An antibody against an OmpA-OmpF porin, one substitution at a time

An arginine sits in a loop of alternating glycines and glutamates on our target, an OmpA-OmpF porin of the OOP family from Marinagarivorans. The sequence used here may be just one domain of the protein, and the binder is an antibody Fv.

Target: MNYVSINGERYEKRLLDLATTYTTGRGEGELSKKEVLSLITCAKDGMSVTEPELKTLYFIRQNFNFSRAAIELFDAQMLTL

Starting antibody: VH: EVQLVESGGGLVQPKGSLKLSCAASGFYMGFIAMNWVRQAPGKGLEWVARINGMLMNYVTYYADSVKDRFTISRDDSQSMLYLQMNNLKTEDTAMYYCVRNGFRYWGQGTSVTVSS VL: DIQMTQSPASLSASVGETVTITCRASGNIDGYLAWFQQKQGKSPQLLVYNANTLADGVPSRFSGSGSGTQYSLKINSLQPEDFGSYYCQHSDSLPLTFGGGTKLEIK

All structures and binding effects here come from calculation, with nothing measured. Heavy-chain residues carry the prefix H:, light-chain residues carry L:, and target residues have none. Numbering is sequential along each chain, not a standard antibody scheme.

The arginine is R26. At the start it forms salt bridges with L:D30 and L:D92, while CDR-H3 meets E28, E30 and N65. CDR-H1 lies against a hydrophobic patch of V4, I6, L16, F59 and F64, and CDR-H2 rests along the L16 to T24 stretch. Each variant is made from the best design so far, the baseline, and compared with it.

What happens with H:F27Q, in CDR-H1? Predicted affinity rises. The phenylalanine only grazes N63, whereas glutamine packs against it and hydrogen-bonds to the backbone of Q62. Elsewhere, H:R50 and H:R100 gain hydrogen bonds to the backbones of T24 and N63. An amide probably suits this polar helix end better than a ring that cannot donate a hydrogen bond. This variant becomes the baseline.

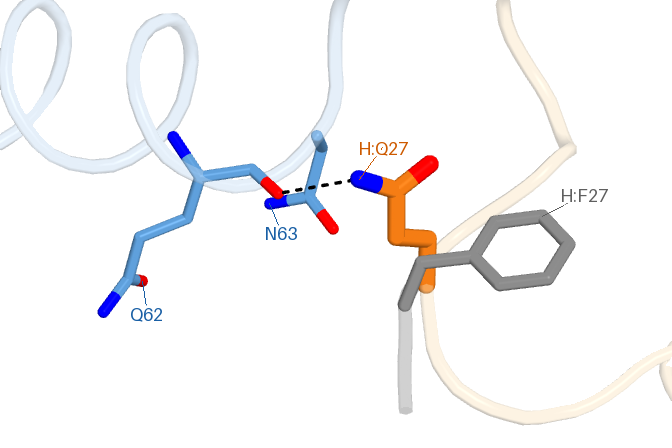
H:F27Q beside Q62 and N63, with the old side chain in gray, the new one in orange and target residues in blue. Throughout, dashed lines are the polar contacts of just the one model drawn; some don't hold up in repeat predictions, and the text doesn't count them.

How does L:S91Q fare in CDR-L3? It is predicted to be neutral. Both residues pack on G27 and pair with it backbone to backbone. Glutamine gives up serine's additional hydrogen bond to the G27 backbone, apparently at little net cost, and the baseline is unchanged.

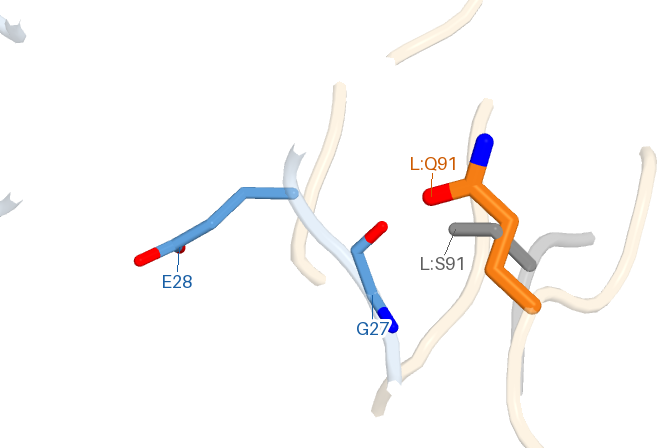
L:S91Q with G27 and E28.

What about H:I32W, in CDR-H1? The calculation disfavors it. Isoleucine packs on F64, and tryptophan adds packing on G29 and N65 and a hydrogen bond to the N63 backbone. However, H:F31 loses V4, H:R50 loses T24 and H:L55 loses D17. The large ring may make its contacts by nudging the rest of the heavy chain out of place. Isoleucine stays.

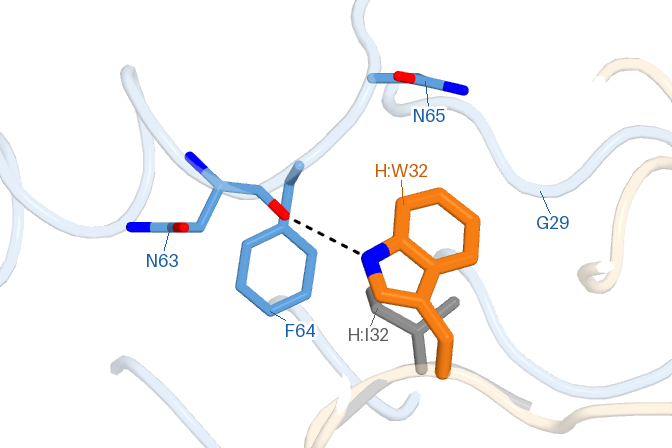
H:I32W among G29, N63, F64 and N65.

Where does H:Y28R, in the same loop, lead? The modelled interaction gets much weaker. Tyrosine packs on I6 and F59, and its backbone hydrogen-bonds to N63. Arginine merely brushes N63. H:Q27 also loses its hold on Q62 and N63, and H:F31 leaves V4, despite some new packing elsewhere. A flexible, charged side chain seems a poor replacement for a ring on this hydrophobic surface, and it is dropped.

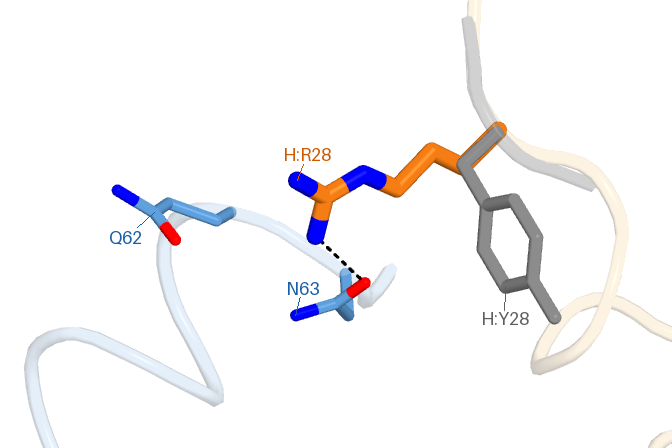
H:Y28R near Q62 and N63, with the old binder overlaid on the new pose.

What does H:M56N do in CDR-H2? The ranking hardly moves. Methionine packs on T20 and T24, while asparagine hydrogen-bonds to T24, and the H:R50 bond to that residue's backbone disappears. Threonine offers both a methyl and a hydroxyl, which may explain why either kind of partner serves. The baseline keeps methionine.

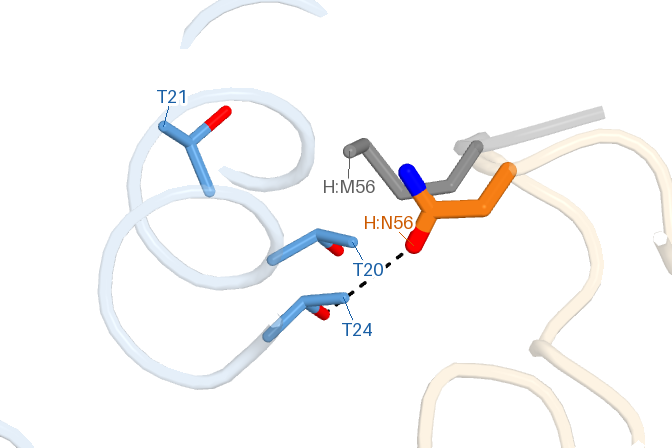
H:M56N alongside T20, T21 and T24.

And L:Y32S, in CDR-L1? Predicted affinity falls. Tyrosine lies against R26 and G27, which the small serine scarcely reaches. The L:D92 backbone bond to R26 goes too, as does the H:R50 bond to T24. The ring probably provides a broad surface for the loop to rest on, and it is retained.

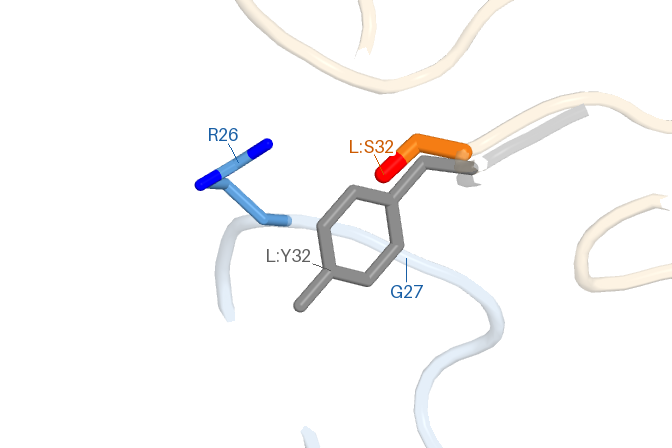
L:Y32S facing R26 and G27.

How does the calculation treat H:L55S, in CDR-H2? It comes out about level with the baseline. Leucine packs on L16, D17 and T20. Serine keeps the latter two and hydrogen-bonds to D17, while H:F31 loses V4. The new polar contact plausibly offsets the lost packing, and leucine remains.

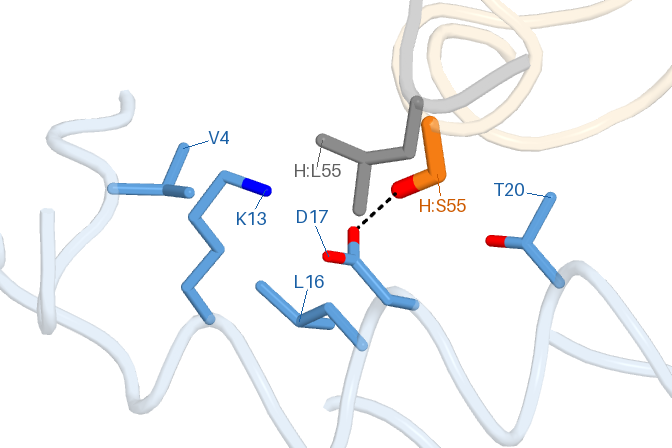
H:L55S with V4, K13, L16, D17 and T20.

What comes of L:Y32D? This variant ranks worse and is set aside. Aspartate packs on R26 and forms a salt bridge with it, but lacks tyrosine's contact with G27. The backbone pairing of L:S91 with G27 and the H:R50 bond to T24 are also lost. R26 already has acidic partners in the starting design, so another may be worth less than a ring covering the loop.

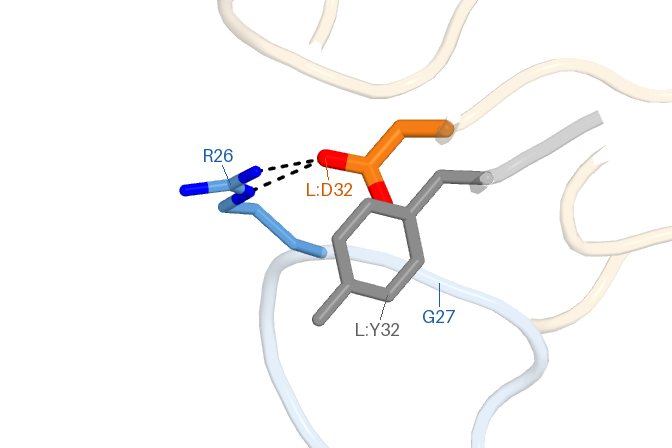
L:Y32D next to R26 and G27.

How about H:Y28W? It is predicted to be strongly deleterious. The calculation cannot place this antibody on the target with confidence, so there are no reliable new contacts to compare with tyrosine's packing on I6 and F59. The larger ring may not fit, but that is a guess. Tyrosine stays.

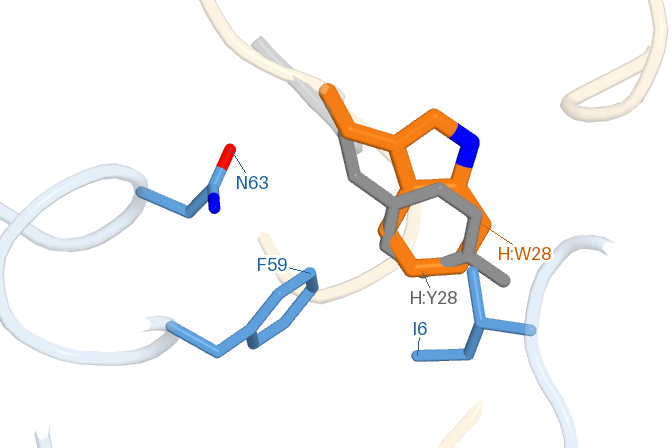
H:Y28W with I6, F59 and N63.

What is the effect of H:F103N, in CDR-H3? The modelled interaction gets stronger. Phenylalanine has no consistent contact with the target, whereas asparagine hydrogen-bonds to E28. An amide is a natural donor for a carboxylate, and that appears to outweigh the loss of the H:R50 bond to T24. The substitution joins H:F27Q in the baseline.

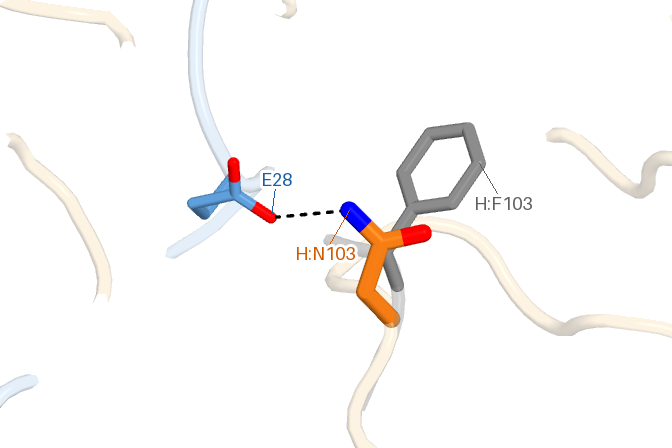
H:F103N beside E28.

How does L:S91Q fare with H:N103 in place? This time the calculation favors it. Serine in this baseline contacts G27 and hydrogen-bonds to E28. Glutamine again drops the extra bond to the G27 backbone, but keeps the other contacts and adds packing on E28. L:L46 now packs on E28 too, and H:R50 regains T24. Because H:F103N is the only difference from the earlier attempt, it may hold E28 where the longer side chain can use it. L:S91Q is carried forward.

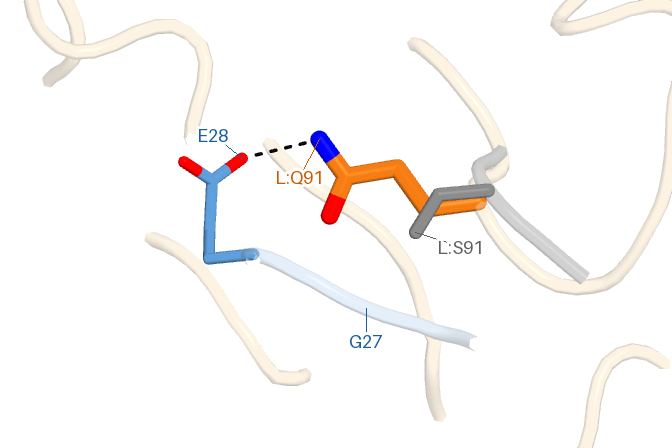
L:S91Q with G27 and E28, in the antibody carrying H:N103.

What happens with H:Y28H? Predicted affinity falls sharply. Histidine keeps the packing on I6 and the backbone bond to N63 but loses F59, and a new bond from L:Q91 to the E28 backbone does not rescue it. The smaller, more polar ring probably covers too little of the patch. The baseline stands.

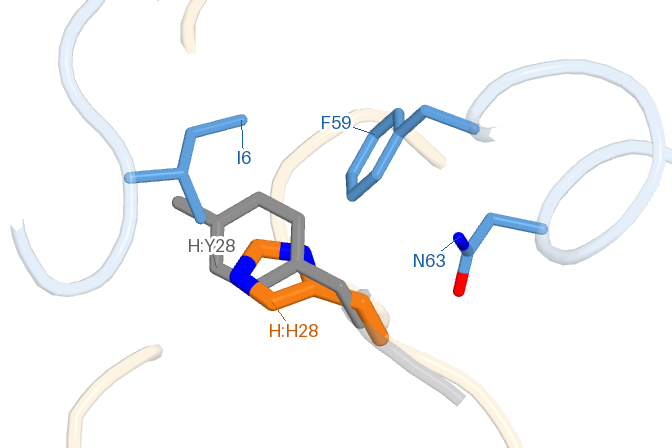
H:Y28H near I6, F59 and N63.

Where does H:L55F land? It ranks worse and is not kept. Phenylalanine retains leucine's contacts with L16, D17 and T20 and adds V4 and K13, while H:F31 loses V4. That same loss accompanies the neutral serine variant, so it is unlikely to be the whole cause. Crowding is possible, but the contacts do not settle the matter.

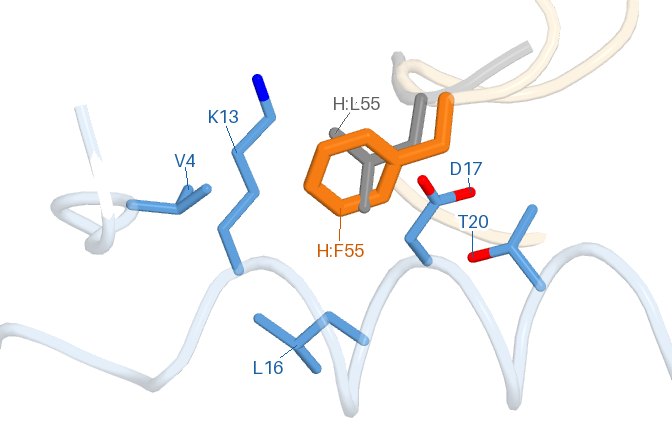
H:L55F among V4, K13, L16, D17 and T20.

What does the reversion H:Q27F do? The modelled interaction becomes far weaker. The hydrogen bond to the Q62 backbone vanishes, and packing on N63 dwindles to a glancing touch. With no other contact changes, this supports the idea that glutamine's own interactions matter, and it stays.

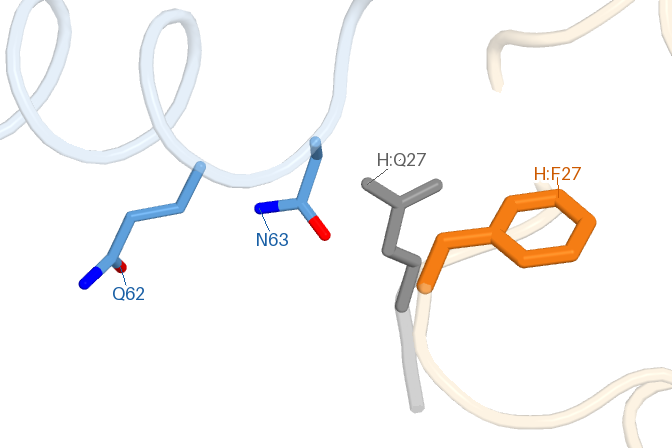
H:Q27F beside Q62 and N63.

And H:Y28E? The calculation strongly disfavors it. Glutamate packs on F59 and N63 and keeps the backbone bond to N63, but loses I6. L:Q91 again gains a bond to the E28 backbone. A carboxylate is probably costly against this nonpolar surface, and of the residues tried, only tyrosine is seen to span both I6 and F59. It remains in place.

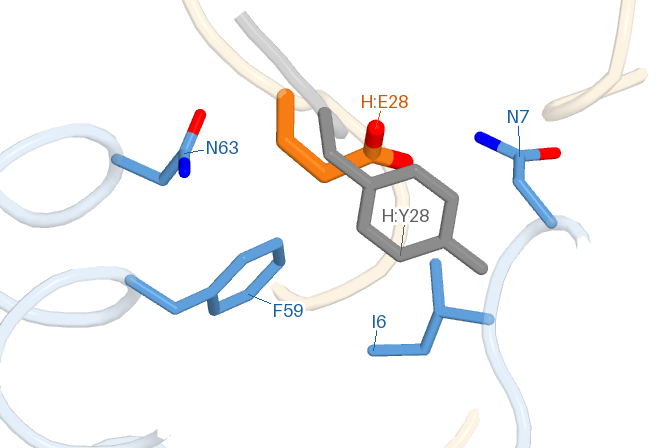
H:Y28E with I6, N7, F59 and N63.

The best design overall carries H:F27Q, H:F103N and L:S91Q. It ranks far better than the starting antibody, and its interface is predicted with confidence.

Final antibody: VH: EVQLVESGGGLVQPKGSLKLSCAASGQYMGFIAMNWVRQAPGKGLEWVARINGMLMNYVTYYADSVKDRFTISRDDSQSMLYLQMNNLKTEDTAMYYCVRNGNRYWGQGTSVTVSS VL: DIQMTQSPASLSASVGETVTITCRASGNIDGYLAWFQQKQGKSPQLLVYNANTLADGVPSRFSGSGSGTQYSLKINSLQPEDFGSYYCQHQDSLPLTFGGGTKLEIK

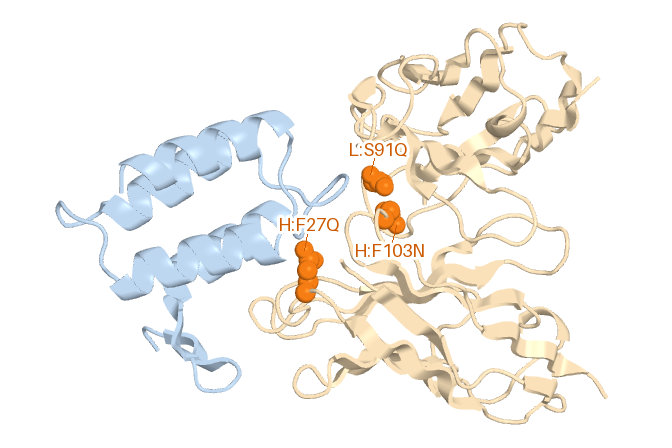
The final complex, with the target in pale blue, the antibody in pale orange and the side chains that differ from the start as orange spheres.

So what does this target want? On the hydrophobic patch, the predictions favor a close fit: tyrosine at H:28 across I6 and F59, and isoleucine over tryptophan at H:32 against F64. H:F31 packs broadly between them, though it is never varied. At the R26 loop, they favor the ring of L:Y32 over a small or acidic side chain. The salt bridges from L:D30 and L:D92 to R26, H:R104 to E30 and L:D56 to R68 are present in the final model but untested.

The predicted gains come from amides placed by polar partners: glutamine at H:27 for the Q62 backbone, asparagine at H:103 for E28 and, once that asparagine is present, glutamine at L:91 for E28 as well. H:55 and H:56 tolerate serine and asparagine, respectively. The calculations advise against replacing H:Y28, whether with a charge or another ring, and against bulky aromatics at H:32 and H:55, even though these touch more of the target.